Researcher: The target is a putative secreted protein from an unclassified Variovorax, with this sequence: MRKQVLAVLAATLLGSSAFAADNANVQVLANVQGTCKFLAAPDVNFGTLDPGAGGDVNAKTDVSFWCTKGANYTLNVGNGANFDSATTARRMKSATGDYIKYELSPVNASGIGTGRSTPLTFSMNALLRGSDYIDATVGEYQDTVQLTVTP

The starting minibinder is: MKKRYYVEVDVYDKNGEDVYEFELKNIKSLEEAREESEKKLKEFGITVKNIGVQANHANIIPVKKDGKSYSVSTWTKEYEVED

In silico complex, binder last:
Amino acid sequence: MRKQVLAVLAATLLGSSAFAADNANVQVLANVQGTCKFLAAPDVNFGTLDPGAGGDVNAKTDVSFWCTKGANYTLNVGNGANFDSATTARRMKSATGDYIKYELSPVNASGIGTGRSTPLTFSMNALLRGSDYIDATVGEYQDTVQLTVTP
Amino acid sequence: MKKRYYVEVDVYDKNGEDVYEFELKNIKSLEEAREESEKKLKEFGITVKNIGVQANHANIIPVKKDGKSYSVSTWTKEYEVED
């Protein structure tokens, strides 16, 4: 009789595996990822060079991109397809294999993203010195420079 | 865990309008992602070599198509999948 009362209590404890919570909390969670993306990179165009003028030439471009609001970013400007490691100089190249040196500034930047709806601008200046083009071979010159942004 | 790659490629015209785009999903290597991106761009008439495809990076490079200026923007994400 008294052992059956203990067995009934033990069975009741096993049978009462029903959870006592009549309410529960559900967390709603999200993580906003740091991301950057380029929107536009207009060409830098020095235009027609006149060796007879011989002065320095400046050109500008404004590169558009966005980064997630509050994300730290770094932006880097590549050396271009015709970089000369011996002189540490960017160069444009002609179809005949001739080169003209040029300079870009700045070649890096860092900052904080303003969100996808509020794009950022990286303003880059190009300088072409008279001494680098006055004796250049006639022709069209070009270089290809890649930009990279990392969140 | 195994690594996989996602790449989004956008082509912008001189006005900043997106005139061609594609994505690559579940790619097994960065080299494959680069090769497939360049192949799809070539089908659109854009020849570019060594397009920027690095894990969790965005890149932009100027290109020409039929004598007109465009830009190719790439965005690459690395993620893990179960074995």

Modeller: All structures and mutation effects here come from computational prediction, with nothing measured.

Researcher: What does A55P, in a binder loop, do?

Modeller: It is disfavored by the calculation. A55 has no stable contact with the target, yet with proline the binder cannot be placed reliably. Contacts don't explain this, though proline may restrict the backbone leading into the binder's third strand.

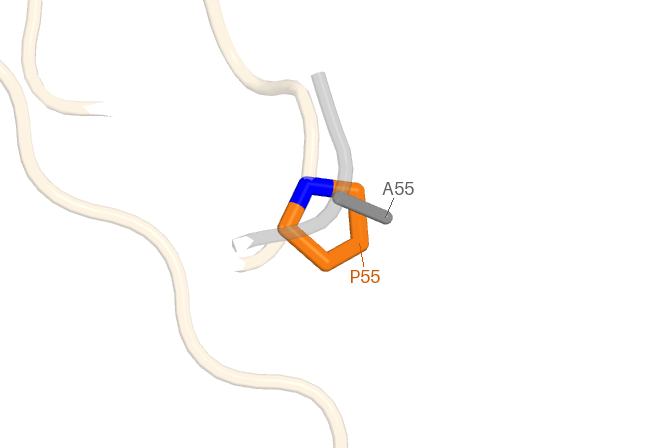
A55P, with the old side chain gray and the new one orange; target residues, blue in close-ups, are too distant to appear here. Dashes in these pictures mark polar contacts in a single prediction; the discussion ignores those that don't recur across predictions.

Researcher: And H57A, in that third strand?

Modeller: It is strongly favored and becomes the running best. Histidine rests against target T148 and T150 and hydrogen-bonds to T150, whereas alanine only grazes T148, V149 and T150. The lost contacts don't account for the gain; perhaps the ring fits awkwardly there.

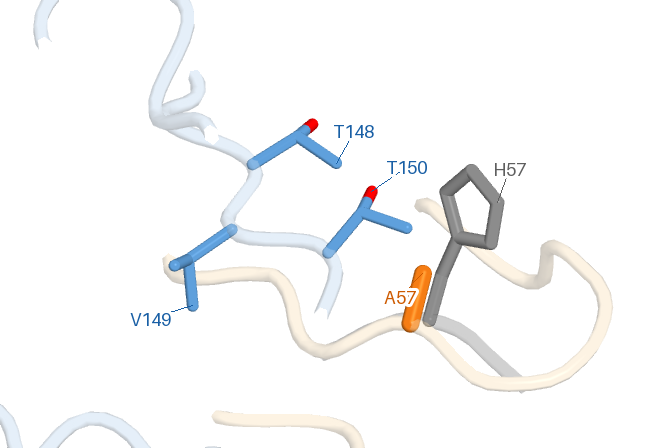
H57A beside target T148, V149 and T150.

Researcher: What about I60L, further along the strand?

Modeller: Predicted binding is essentially unchanged, so isoleucine stays. Both hydrophobic isomers touch target F38 and share a backbone hydrogen bond with target L147. Leucine gives up target A40 and A41, while binder Y12 picks up A40, which may make it an even trade.

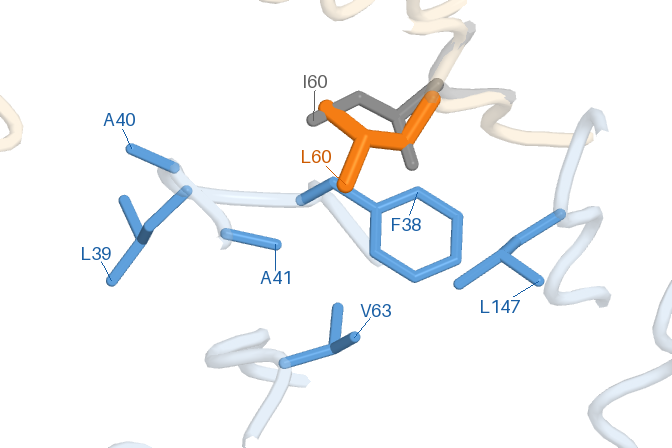
I60L among target F38, A40, A41 and L147.

Researcher: How does K64D, a charge reversal in the same strand, fare?

Modeller: It is predicted to diminish binding. Lysine brushes target Q142, and aspartate has no lasting contact, although binder A58 now meets target F38. Such small changes leave the cause unclear.

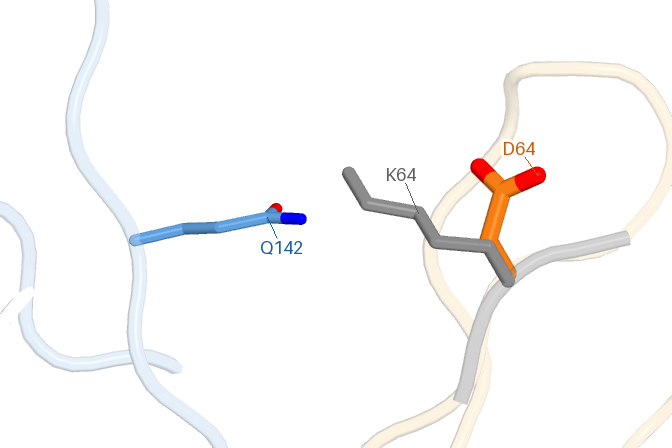
K64D near target Q142.

Researcher: What happens with A57E and I60L together?

Modeller: The calculation favors the pair, and both enter the running best. Glutamate lies against target T148 and T150, which alanine scarcely reaches, and leucine sits against target F38 and L147 instead of F38, A40 and A41.

Nearby, binder Y12 gains target A40, A58 gains target C36, and N59 gains a hydrogen bond to target Q146. Binder G52 and I61 lose their contacts with Q146, and N59 its packing against T148. Since I60L alone is neutral, glutamate may be responsible, but the two could also depend on each other.

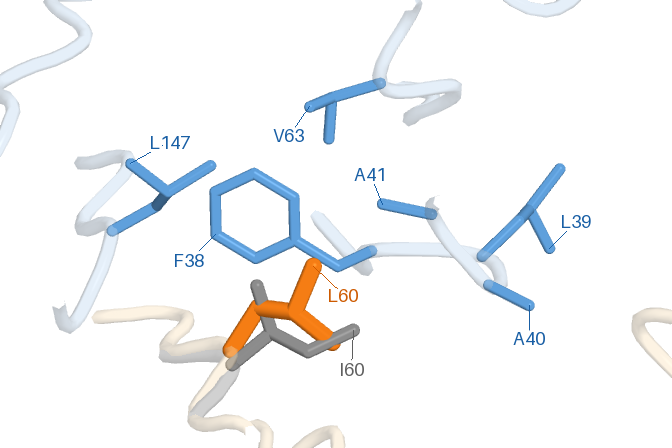
I60L in the double mutant, with target F38, A40, A41 and L147.

Researcher: What does N59Q do, between those positions?

Modeller: It is predicted to diminish binding sharply. Asparagine hydrogen-bonds to target Q146 and T148; glutamine, one carbon longer, loses both bonds and simply leans on T148. Among other shifts, binder E57 loses target T150. In this background, the longer amide seems poorly placed to bridge the two polar side chains.

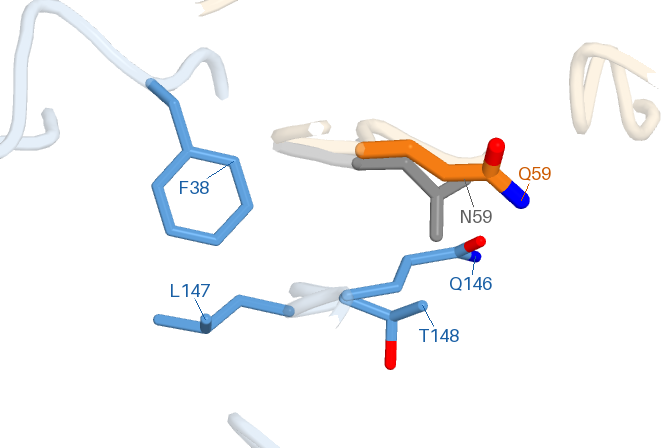
N59Q with target F38, Q146, L147 and T148.

Researcher: And E8D, in the binder's first strand?

Modeller: It is predicted to boost binding and is carried forward. E8 forms a salt bridge with target K37 in the starting design but hardly touches it in the running best. Aspartate restores the bridge, suggesting that the shorter side chain positions the same negative charge better. Binder I61 also shifts from target T144 to Q146.

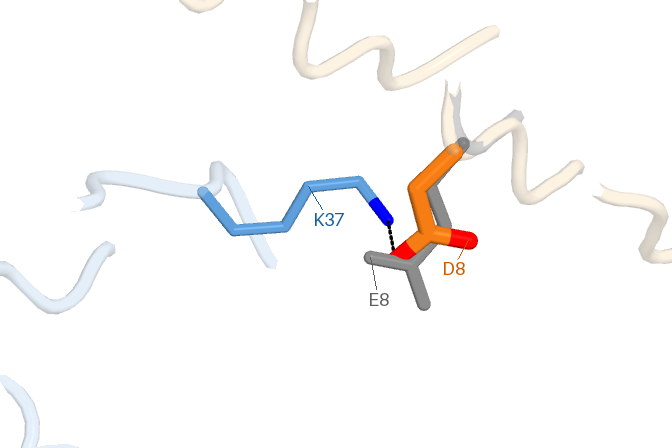
E8D beside target K37.

Researcher: What about A58F, in the third strand?

Modeller: The calculation strongly disfavors it. Alanine tucks against target C36 while its backbone hydrogen-bonds to that of target V149. With phenylalanine, no dependable bound arrangement emerges. The ring probably lacks room where the two backbones come so close.

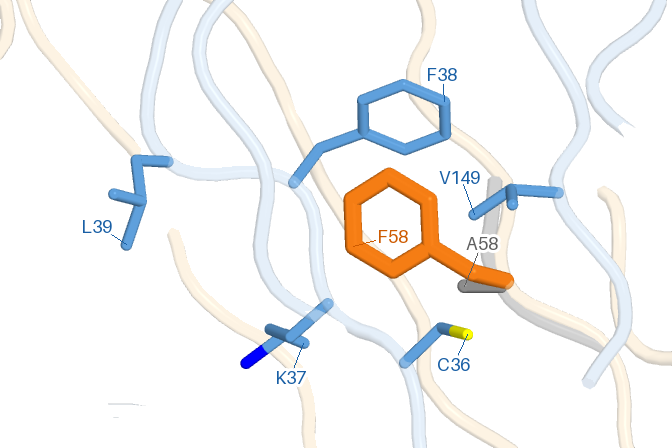
A58F overlaid on the earlier design's pose, with target C36, F38 and V149.

Researcher: How does D8Q compare with the running best?

Modeller: Predicted binding falls steeply. Neutral glutamine cannot replace aspartate's salt bridge and only skims target K37. Binder E57 also loses target T150, and W75 loses target G34, despite some new packing elsewhere. Taken with E8D, this suggests that both charge and reach matter at position 8.

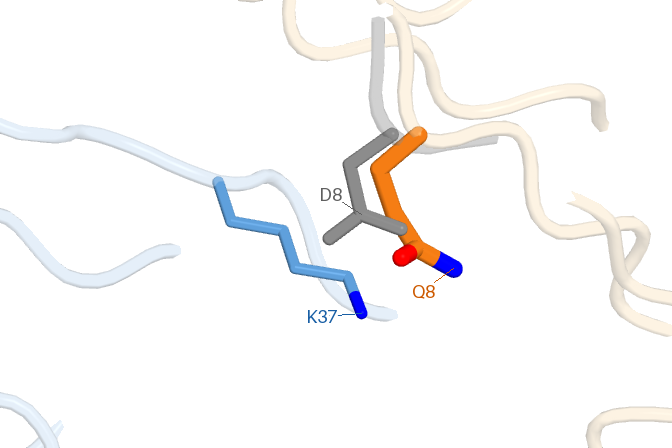
D8Q beside target K37.

Researcher: What does an aromatic ring at position 60 do, as in L60F?

Modeller: It is disfavored. Phenylalanine keeps leucine's contacts with target F38 and L147, including the backbone bond, and adds target A40 and A41. Touching more residues need not mean fitting better: the rigid ring may crowd a hydrophobic patch that accommodates leucine or isoleucine.

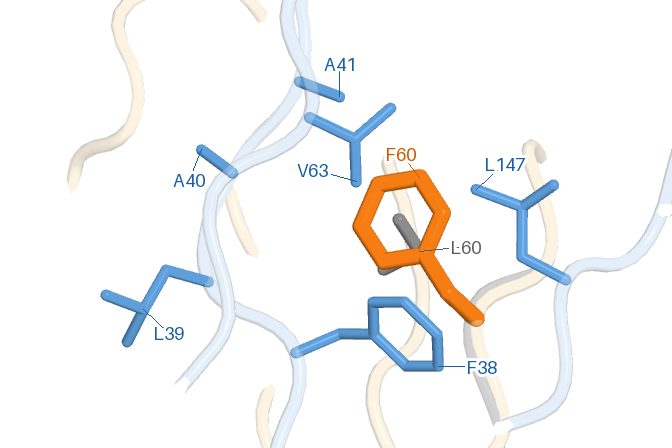
L60F among target F38, A40, A41 and L147.

Researcher: And L60D?

Modeller: That is heavily disfavored. The prediction no longer settles on a bound position. Aspartate would put a charge where leucine covers target F38 and L147, presumably sacrificing hydrophobic packing while paying to strip water from the carboxylate.

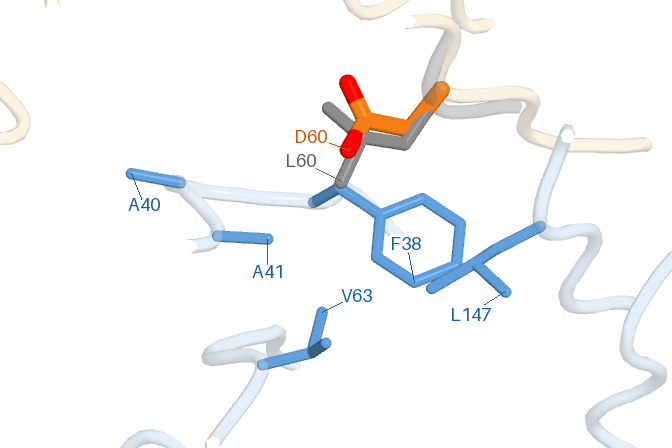
L60D overlaid on the earlier design's pose, with target F38, V63 and L147.

Researcher: What about N59Q combined with K64T?

Modeller: The calculation is roughly indifferent, and the running best stays. Q59 again loses the hydrogen bonds to target Q146 and T148, keeping only glancing contacts, and T64 loses lysine's light touch on target Q142.

The contacts don't explain why the earlier N59Q penalty disappears. K64T might compensate, but this binder also carries D8, so the cause is not isolated. Those hydrogen bonds are apparently not essential in every background.

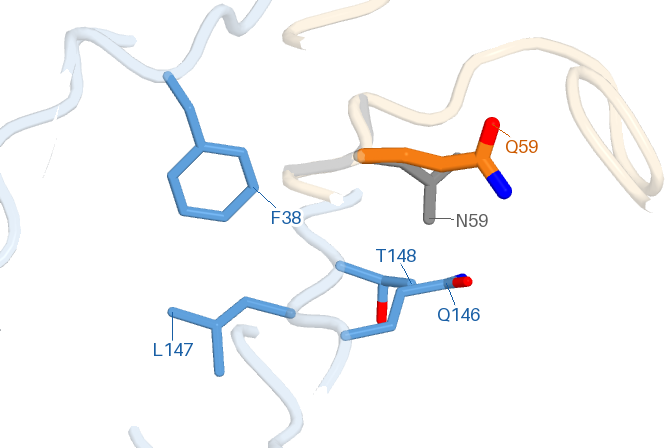
N59Q in the double mutant, with target F38, Q146, L147 and T148.

Researcher: How does A58Y fare?

Modeller: It is predicted to diminish binding greatly. Alanine's close fit against target C36, beside the backbone bond to V149, gives way to an uncertain placement of the binder. As with phenylalanine, bulk is the likely problem, and a hydroxyl offers no remedy.

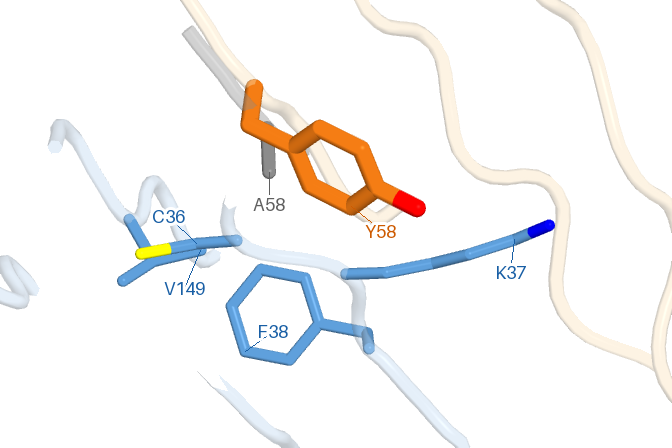
A58Y with target C36, K37, F38 and V149.

Researcher: And N59D together with L60Y?

Modeller: This mutant is disfavored. Aspartate preserves the hydrogen bonds to target Q146 and T148. Tyrosine retains leucine's contacts, adds target A40 and A41, and hydrogen-bonds to the A41 backbone. The resemblance to L60F suggests crowding by the ring, but the new charge at 59 could also contribute.

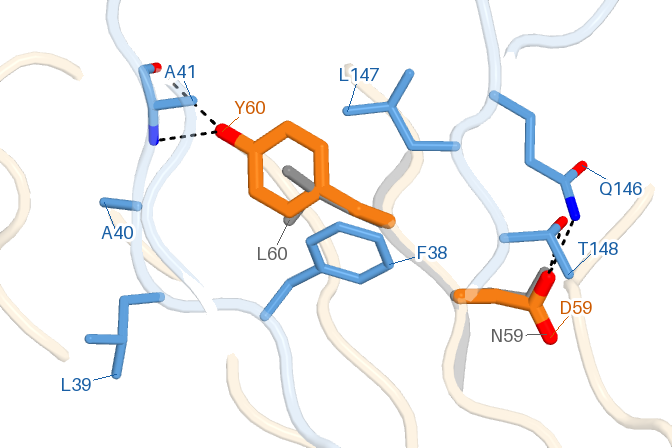
N59D and L60Y with target F38, A41, Q146, L147 and T148.

Researcher: What does Y12L do, in the first strand?

Modeller: It leaves predicted binding about level and is not kept. Tyrosine covers target L39 and A40, whereas leucine touches only L39. Meanwhile, binder A58 and L60 gain target F38 and A41, respectively. A hydrophobic contact with L39 may be enough here, with or without a ring.

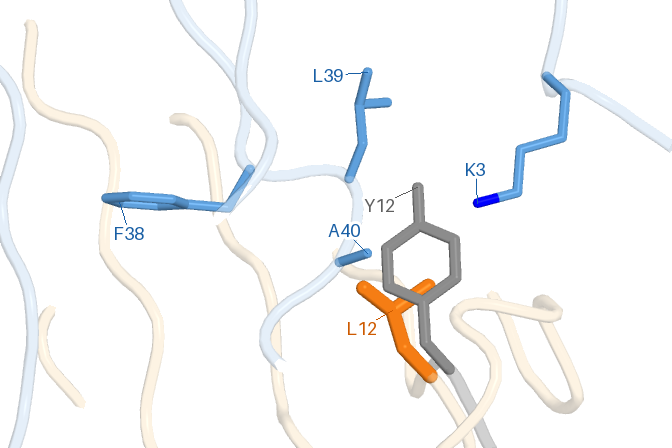
Y12L near target F38, L39 and A40.

Researcher: What about F44Q in the binder's helix, with K77Q in its fourth strand?

Modeller: The pair is neither favored nor disfavored, so neither is adopted. Position 44 makes no consistent target contact with either side chain. Glutamine at 77 lies against target Q33 as lysine does and adds a hydrogen bond, which may merely replace one with water. Opposing effects of the two mutations are also possible.

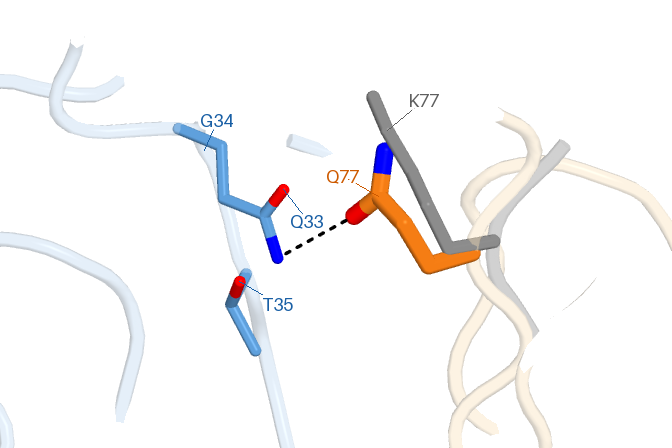
K77Q beside target Q33, G34 and T35.

Researcher: And A58E, in the third strand?

Modeller: It is strongly disfavored by the calculation. Where alanine fits against target C36 and pairs with V149, glutamate yields no trustworthy complex. Burying a charge may add to the cost, but size is what it shares with phenylalanine and tyrosine.

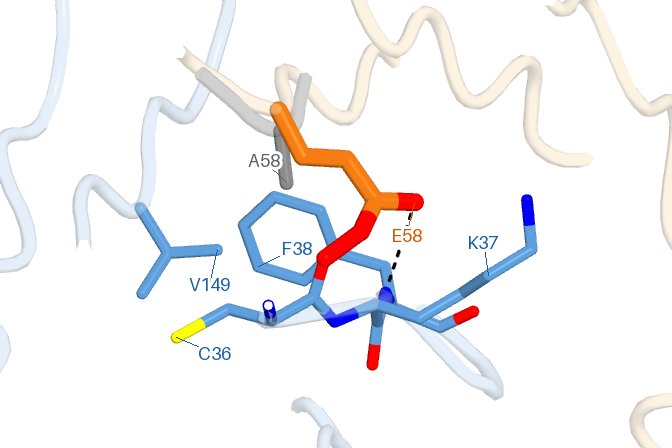
A58E with target C36, K37, F38 and V149.

Researcher: Which design is best overall?

Modeller: The one carrying E8D, H57E and I60L, which the calculation strongly favors over the start and models with a confident interface: MKKRYYVDVDVYDKNGEDVYEFELKNIKSLEEAREESEKKLKEFGITVKNIGVQANEANLIPVKKDGKSYSVSTWTKEYEVED

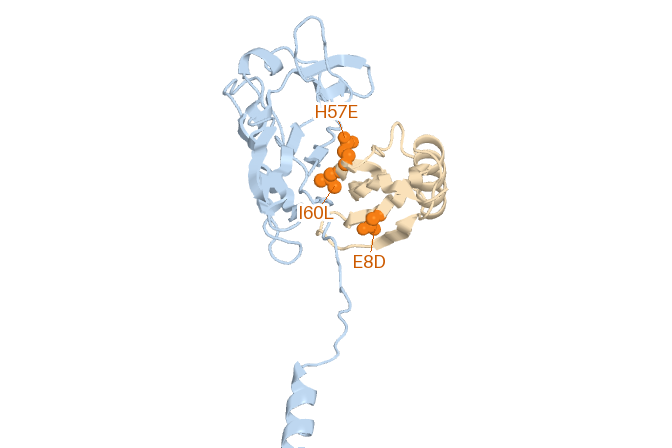
The final complex, with the target pale blue, the binder pale orange and side chains that differ from the start as orange spheres.

Researcher: So what does this target want from a binder?

Modeller: The predictions favor a strand that pairs with the target's backbone, joining binder positions 58 and 60 to target V149 and L147. They prefer small alanine at 58, against target C36, and an aliphatic side chain such as leucine at 60, against target F38. Asparagine at 59 suits target Q146 and T148, though its importance depends on context. At 57, alanine is preferred to histidine, and glutamate alongside L60 is better still.

Beside that strand, they favor aspartate at 8, which joins binder D10 in salt bridges to target K37, and accept tyrosine or leucine at 12 against target L39. Binder S69, S73 and W75 add modelled contacts, with W75 covering target G34 through K37 and P151, but no mutation probes them.

The changes the predictions argue against are bulk at 58, an aromatic ring or a negative charge at 60, loss of the charge at 8, proline at 55 and aspartate at 64. Extra contacts alone are no reason to expect tighter binding.